A lysine flanked by acidic residues, within reach of both antibody chains, was the most distinctive feature of the site studied here. The target was a bacterial nucleotidyltransferase domain-containing protein, and the binder was an antibody Fv.

Target sequence: MESENKNLLKLKELVTGFLKDEKVTILVFGSRARKENLPFSDVDIGIMPHNGFSDIKLALLREKIEDSSIPYKVDIVNLAEVSQGFRKEVLKDAVIWKD

Starting design: VH: QVQLVQSGAEVKKPGASVKVSCKASGYTSGILGISWVRQAPGQGLEWMGVIYPFDLKDYAQKLQGRVTMTTDTSTSTAYMELRSLRSDDTAVYYCARIEERALPVWGQGTTVTVSS VL: DIQMTQSPSSLSASVGDRVTITCRASEDIRDYLSWYQQKPGKAPKLLIYAADRLQTGVPSRFSGSGSGTDFTLTISSLQPEDFATYYCQQADENYTFGQGTKLEIK

Folding the sequences together gives this model.
Amino acid sequence: MESENKNLLKLKELVTGFLKDEKVTILVFGSRARKENLPFSDVDIGIMPHNGFSDIKLALLREKIEDSSIPYKVDIVNLAEVSQGFRKEVLKDAVIWKD
Amino acid sequence: QVQLVQSGAEVKKPGASVKVSCKASGYTSGILGISWVRQAPGQGLEWMGVIYPFDLKDYAQKLQGRVTMTTDTSTSTAYMELRSLRSDDTAVYYCARIEERALPVWGQGTTVTVSS
Amino acid sequence: DIQMTQSPSSLSASVGDRVTITCRASEDIRDYLSWYQQKPGKAPKLLIYAADRLQTGVPSRFSGSGSGTDFTLTISSLQPEDFATYYCQQADENYTFGQGTKLEIK
Repeated sequence: MESENKNLLKLKELVTGFLKDEKVTILVFGSRARKENLPFSDVDIGIMPHNGFSDIKLALLREKIEDSSIPYKVDIVNLAEVSQGFRKEVLKDAVIWKD
Repeated sequence: QVQLVQSGAEVKKPGASVKVSCKASGYTSGILGISWVRQAPGQGLEWMGVIYPFDLKDYAQKLQGRVTMTTDTSTSTAYMELRSLRSDDTAVYYCARIEERALPVWGQGTTVTVSS
Repeated sequence: DIQMTQSPSSLSASVGDRVTITCRASEDIRDYLSWYQQKPGKAPKLLIYAADRLQTGVPSRFSGSGSGTDFTLTISSLQPEDFATYYCQQADENYTFGQGTKLEIK
């Protein structure tokens, strides 16, 4: 419980720090992991660009997360590039990490 | 901290329209999901509809055809317009931000009175 | 449409009492349920989300339980500031509310 909160905060700080100068909204979604006792749950991160976003920057963020000590399987999704149905479901679940 | 500030009270006649605004402070230029909820005097909360980024919306079935929800991202403001007003539309109208399938942040409410 | 039915519609209780309010969904909504407190003239305030998660800043005397169709809000020891109307809300399909439970001081 406590170590899960620390790891999620660590992930939040890594992602928001990496993207601090980007004009994006950063969301966390899709997780019923808040209620599960699994040690490594998927974390879904949505990025909503305000005005374009580099594919290269996204790839670098994924690499930085994989090289970190964060134990989650982390999926990062560019919300500008998904179906309308999927986007709506994400936005229902989402918690905002960065505006 | 996100705060939602709504437009002021309105008095309308039956048949008119009302447009309530909901301005978010603490938003960046991004769009957030906004739900609209109303409450008639002495009654419970009634969900009216929702608008998400990319103009994705759902309206309560009983209001379909009479309600329009929009956003203006340049001003971080959501709008709810209710047309063909009737006396039973008299209510306090709230906007609320959607997070984790809940409504953690609410506007202060806008009283709309429809009287003949 | 998913119907949300609260029980009771009103109750009277004293400071220090343990209070239980229930909410029933017409179909399985998993844990997509939240509870709100509303005082006269004020906007509702979120207490519980995801059936049993306490919102930041809400006192620990509030708790939620349940999944599927039957849900419960419990106040373990009423305080004077807890006299209000309480609403449940499902968020599986749209965002419909229960009819409310008015909690009055005895």

All structures and outcomes were computed predictions, and none was measured in an assay. Binder residues are marked HC (heavy chain) or LC (light chain) and numbered sequentially along each chain; unmarked residues belong to the target. Each variant was made from, and compared with, the working design, meaning the best design up to that point.

## Variant 1: HC 100

HC Glu100 to His left the predicted hold on the target about as it was. In CDR-H3, the glutamate had rested against Val95 and shared a backbone hydrogen bond with Ala94. Histidine bonded to the backbone of Ala33 instead, apparently an even trade, and was not retained.

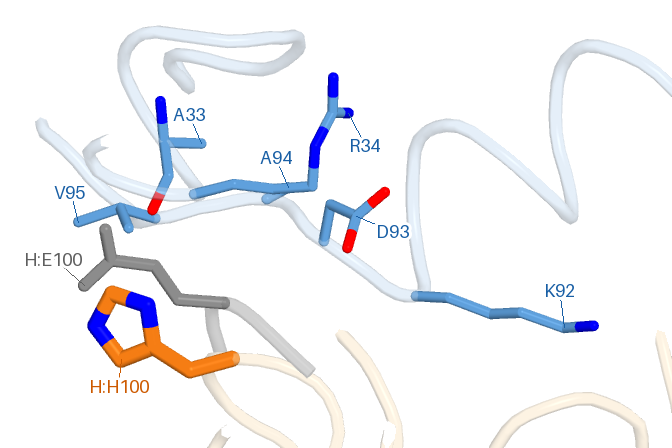
HC Glu100 to His near Ala33, Ala94 and Val95, with the old side chain gray, the new one orange and target residues blue. These views use one predicted model apiece and draw its polar contacts as dashes; only those that persist from model to model count as bonds in the text.

## Variant 2: LC 30

When LC Arg30 to Asp was introduced, predicted affinity held. Neither residue made a lasting target contact from this CDR-L1 position, which may explain why charge reversal was tolerated. LC Arg53 lost its contact with Lys35, and the starting design was kept.

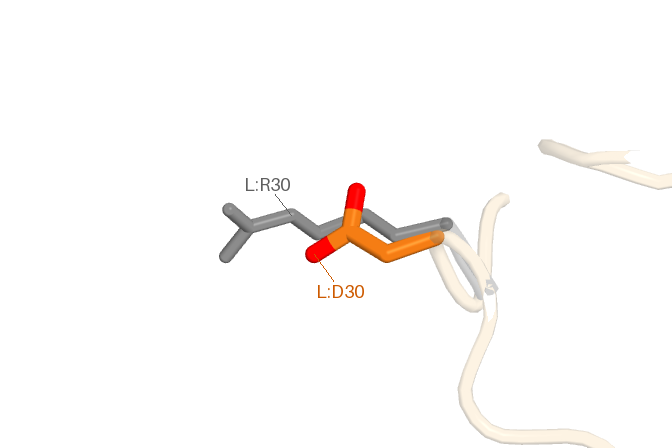
LC Arg30 to Asp, with the old binder overlaid on the new pose and no target residue near enough to draw.

## Variant 3: LC 32

With LC Tyr32 to Lys, computed affinity was maintained. The CDR-L1 tyrosine had no stable partner, whereas lysine formed a salt bridge with Glu36 but approached the positive Arg34. Attraction and repulsion may have cancelled, and the substitution was not retained.

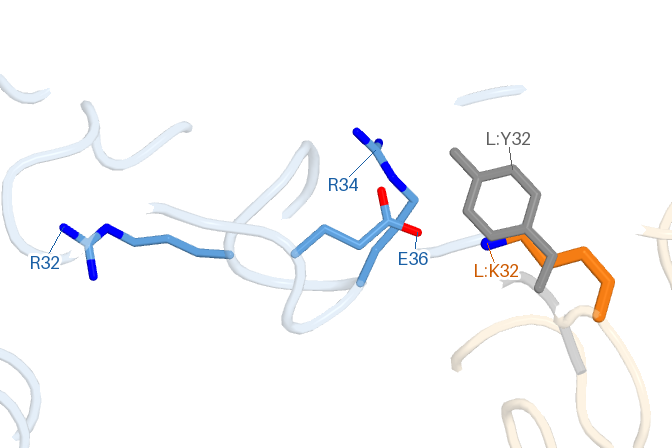
LC Tyr32 to Lys beside target Arg32, Arg34 and Glu36.

## Variant 4: LC 95

Following LC Tyr95 to Trp, the complex showed improved predicted binding. The CDR-L3 tyrosine had only grazed Lys92, but tryptophan packed against it, probably because the larger ring covered more of the lysine's hydrocarbon chain. Backbone hydrogen bonds also appeared from LC Asp92 to Lys92 and from HC Gly30 to Asp99. This variant became the working design.

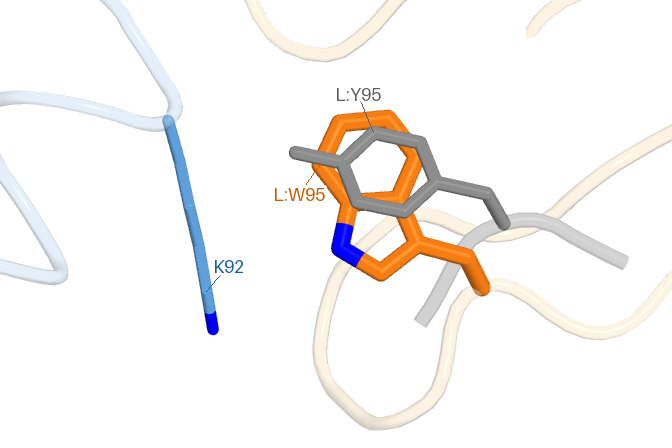
LC Tyr95 to Trp beside Lys92.

## Variant 5: HC 29, HC 54 and LC 92

With HC Ser29 to Thr, HC Phe54 to Val and LC Asp92 to Leu, the complex was expected to form less readily. Threonine lost the serine's backbone hydrogen bond to Asp99. In CDR-H2, valine still touched Arg87 but no longer reached Met48. Leucine preserved the backbone bond to Lys92, although LC Trp95 ceased to pack there. Reduced hydrophobic contact was a plausible cause, but no substitution was tested alone, and none was kept.

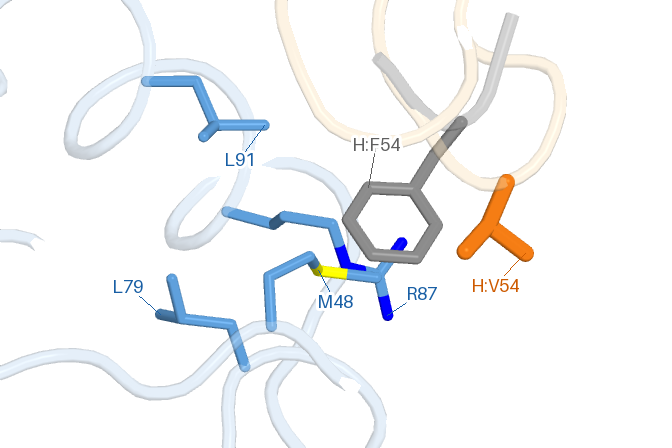
HC Phe54 to Val among Met48, Leu79, Arg87 and Leu91.

## Variant 6: HC 32, HC 56 and LC 95

HC Leu32 to Val, HC Leu56 to Trp and LC Trp95 to Arg amounted to a large predicted setback. The original residues had lain against Ile96, the Gln84/Arg87/Lys88 helix face and Lys92, respectively. The variant could not be placed reliably on the target, so no new contacts could explain the loss. It was discarded.

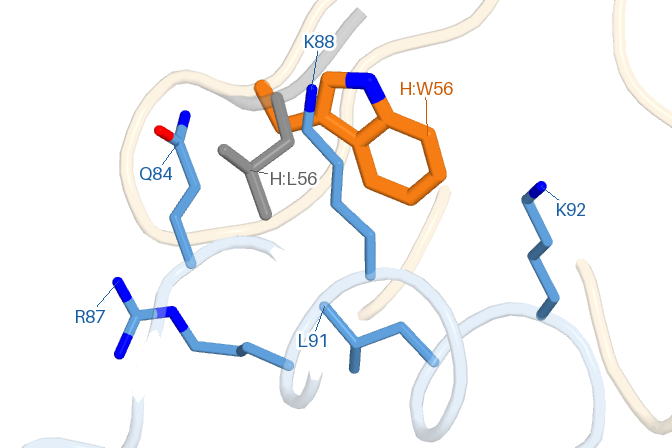
HC Leu56 to Trp with Gln84, Arg87 and Lys88.

## Variant 7: HC 56, LC 30 and LC 92

HC Leu56 to Asp, LC Arg30 to Glu and LC Asp92 to Gly loosened the modelled hold. The new aspartate hydrogen-bonded to Gln84 and formed a salt bridge with Arg87, but gave up the leucine's packing against Arg87 and Lys88. Glutamate sat near the like-charged Glu36, and glycine lost the backbone bond to Lys92. The new polar contacts apparently did not repay these costs, and the variant was dropped.

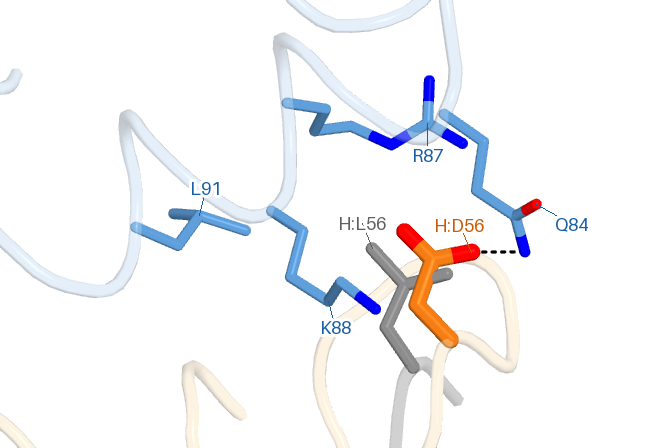
HC Leu56 to Asp with Gln84, Arg87 and Lys88.

## Variant 8: HC 27, HC 56 and HC 100

When HC Tyr27 to Pro, HC Leu56 to Tyr and HC Glu100 to Leu were introduced, predicted affinity fell. Proline lost only a faint contact with Asp99. The new tyrosine kept the helix contacts and added a hydrogen bond to Arg87, while the new leucine reached beyond Val95 to Ala33 and Arg34 and shared a backbone bond with Lys92. These contacts did not explain the decline, although proline may have constrained CDR-H1. None was kept.

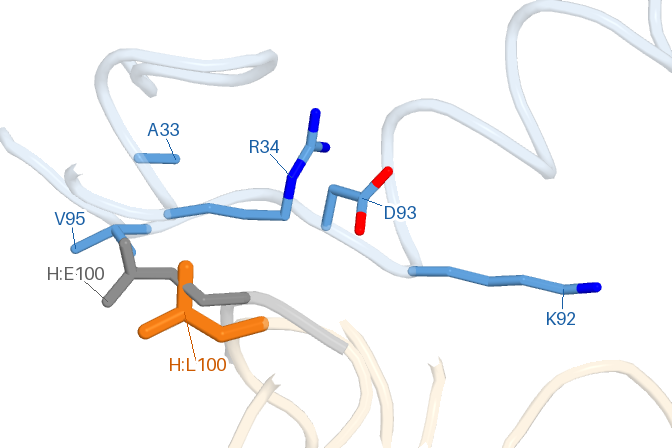
HC Glu100 to Leu near Ala33, Arg34, Lys92 and Val95.

## Variant 9: HC 29 and HC 100

With HC Ser29 to Tyr and HC Glu100 to Arg, computed affinity improved greatly. Tyrosine replaced a backbone bond to Asp99 with packing against Lys23, His50 and Asp99. Where glutamate had touched only Val95, arginine also lay along Ala33 and Arg34, bonded to the backbones of Ala33 and Asp93, and formed a salt bridge with Glu36. Its length and charge probably allowed that bridge, which neither histidine nor leucine had made. Credit could not be divided between the substitutions, and both entered the working design.

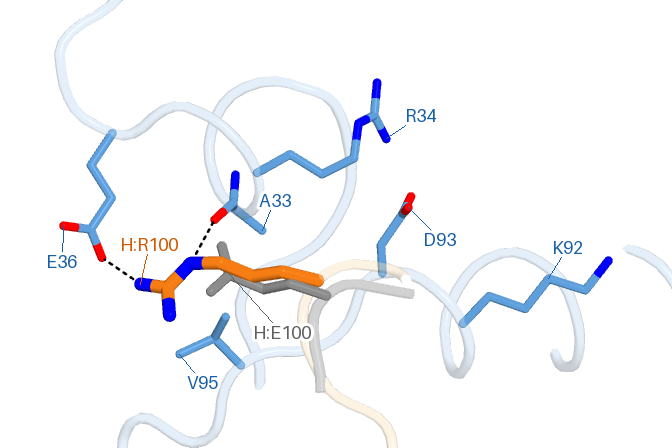
HC Glu100 to Arg with Ala33, Arg34, Glu36, Asp93 and Val95.

## Variant 10: HC 98

Following HC Ile98 to Val, predicted binding was essentially unchanged. Both side chains met Lys92 from CDR-H3, suggesting that the extra carbon of isoleucine contributed little. The working design kept isoleucine.

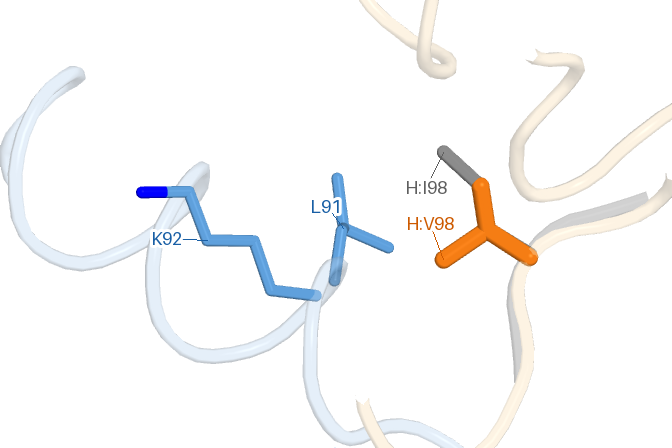
HC Ile98 to Val beside Leu91 and Lys92.

## Variant 11: HC 98 and LC 30

With HC Ile98 to Val and LC Arg30 to Ser, the complex was expected to form about as readily. Valine again preserved the Lys92 contact, and serine, like the arginine it replaced, had no consistent partner. Neither was carried forward.

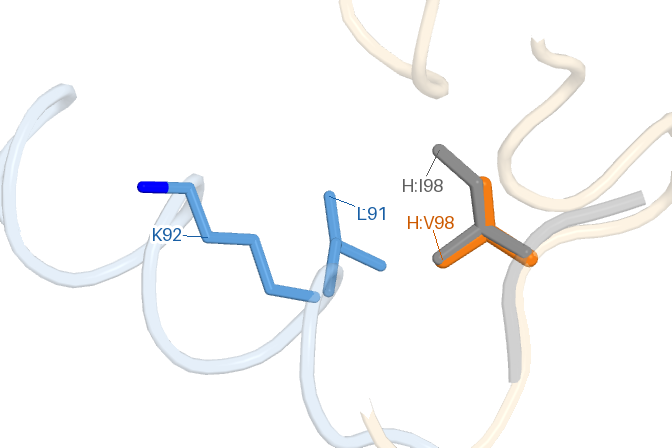
HC Ile98 to Val in this variant, with Leu91 and Lys92.

## Variant 12: HC 97, HC 98 and LC 91

HC Arg97 to Lys, HC Ile98 to Val and LC Ala91 to Gly together gave a predicted improvement. Lysine lost a marginal contact with Ile96, valine stayed against Lys92, and glycine newly brushed Lys92. These small changes did not account for the gain. Because valine alone had been neutral, the other substitutions or the combination were probably responsible. All three entered the working design.

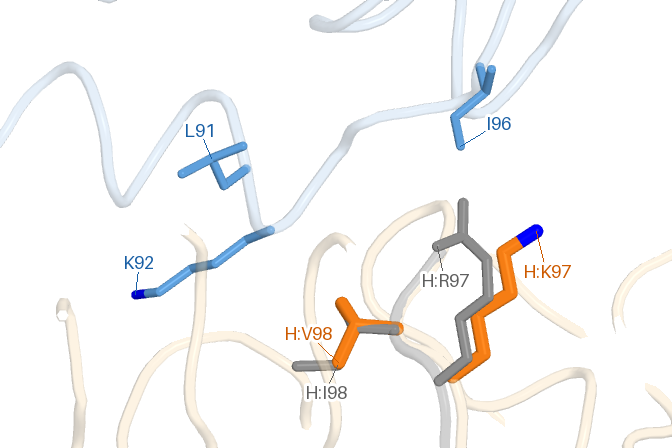
HC Ile98 to Val and HC Arg97 to Lys with Leu91, Lys92 and Ile96.

## Variant 13: HC 26 and HC 101

HC Gly26 to Leu and HC Arg101 to Ile left the predicted hold much looser. Leucine lost the glycine's slight contact with Asp99. The CDR-H3 arginine, despite lying near Arg34 and Lys92, had formed salt bridges with Glu89 and Asp93 and a backbone bond with Lys92. Isoleucine retained only packing against Lys92, the binder shifted, and several CDR-H1 contacts disappeared. The lost charge pairing was a likely cause, though it was not isolated. Both substitutions were discarded.

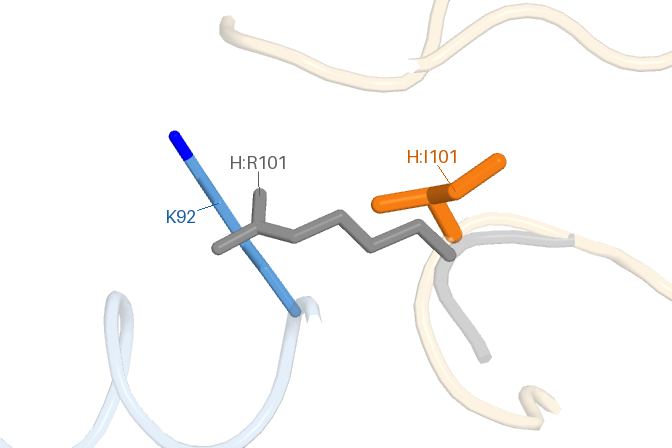
HC Arg101 to Ile beside Lys92, with the old binder overlaid on the new pose.

## Variant 14: HC 29, HC 30 and HC 99

When HC Tyr29 to Phe, HC Gly30 to Phe and HC Glu99 to Gln were introduced, predicted affinity fell sharply. HC Phe29 kept none of the tyrosine's contacts with Lys23, Val24, His50 and Asp99. HC Phe30 met His50, whereas glycine had grazed Asp99, and glutamine preserved the Val95 contact. The missing hydroxyl or the added bulk next to it may have rearranged CDR-H1. The variant was dropped.

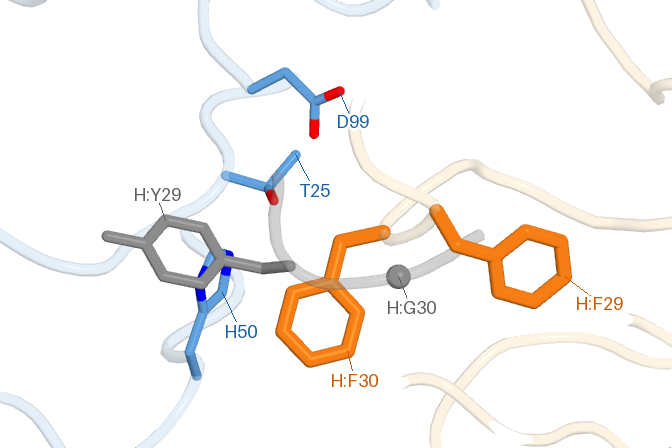
HC Tyr29 to Phe and HC Gly30 to Phe near Thr25, His50 and Asp99, with the old binder overlaid on the new pose.

## Variant 15: LC 32

With LC Tyr32 to Arg, computed affinity worsened. In this working design the tyrosine lay against Arg34, and arginine replaced that contact with a probably repulsive like charge. Lysine had been tolerated earlier, perhaps because it reached Glu36 and there had been no packing to lose. Tyrosine was kept.

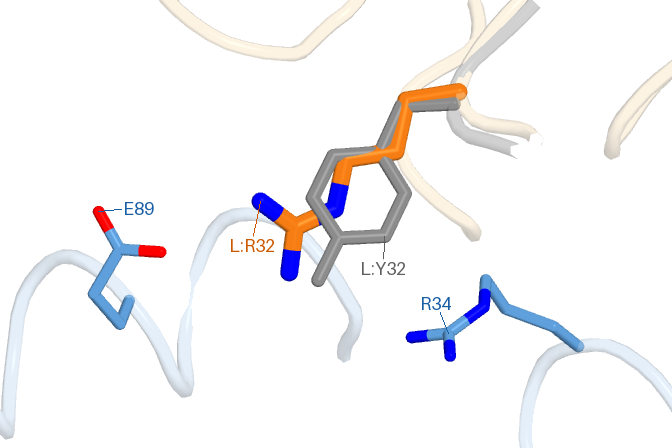
LC Tyr32 to Arg with Arg34 and Glu89.

## Final design and target preferences

Variant 12 was the best overall, with a confidently modelled interface and far better predicted binding than the start. It carried HC Ser29 to Tyr, HC Arg97 to Lys, HC Ile98 to Val, HC Glu100 to Arg, LC Ala91 to Gly and LC Tyr95 to Trp.

Final design: VH: QVQLVQSGAEVKKPGASVKVSCKASGYTYGILGISWVRQAPGQGLEWMGVIYPFDLKDYAQKLQGRVTMTTDTSTSTAYMELRSLRSDDTAVYYCAKVERRALPVWGQGTTVTVSS VL: DIQMTQSPSSLSASVGDRVTITCRASEDIRDYLSWYQQKPGKAPKLLIYAADRLQTGVPSRFSGSGSGTDFTLTISSLQPEDFATYYCQQGDENWTFGQGTKLEIK

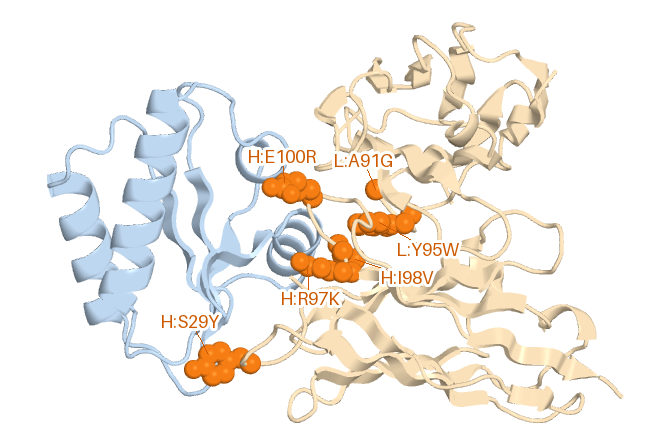
The final complex, with the target pale blue, the binder pale orange and side chains differing from the start as orange spheres.

The predictions favored surrounding Lys92 with a large aromatic ring at LC 95, tyrosine at HC 52 and a branched aliphatic residue at HC 98. They favored long, positive side chains at HC 100 and HC 101, where arginines paired with Glu36 and with Glu89 and Asp93, respectively. Tyrosine at HC 29, next to glycine at HC 30, suited the patch around His50 and Asp99, while hydrophobic residues at HC 32, HC 54 and HC 56 covered Ile96, Met48 and the Arg87 helix face.

The predictions disfavored arginine at LC 32, opposite Arg34. On the less certain evidence of combined substitutions, they also argued against removing the HC 101 charge, shrinking HC 54, replacing HC Leu56 or crowding CDR-H1.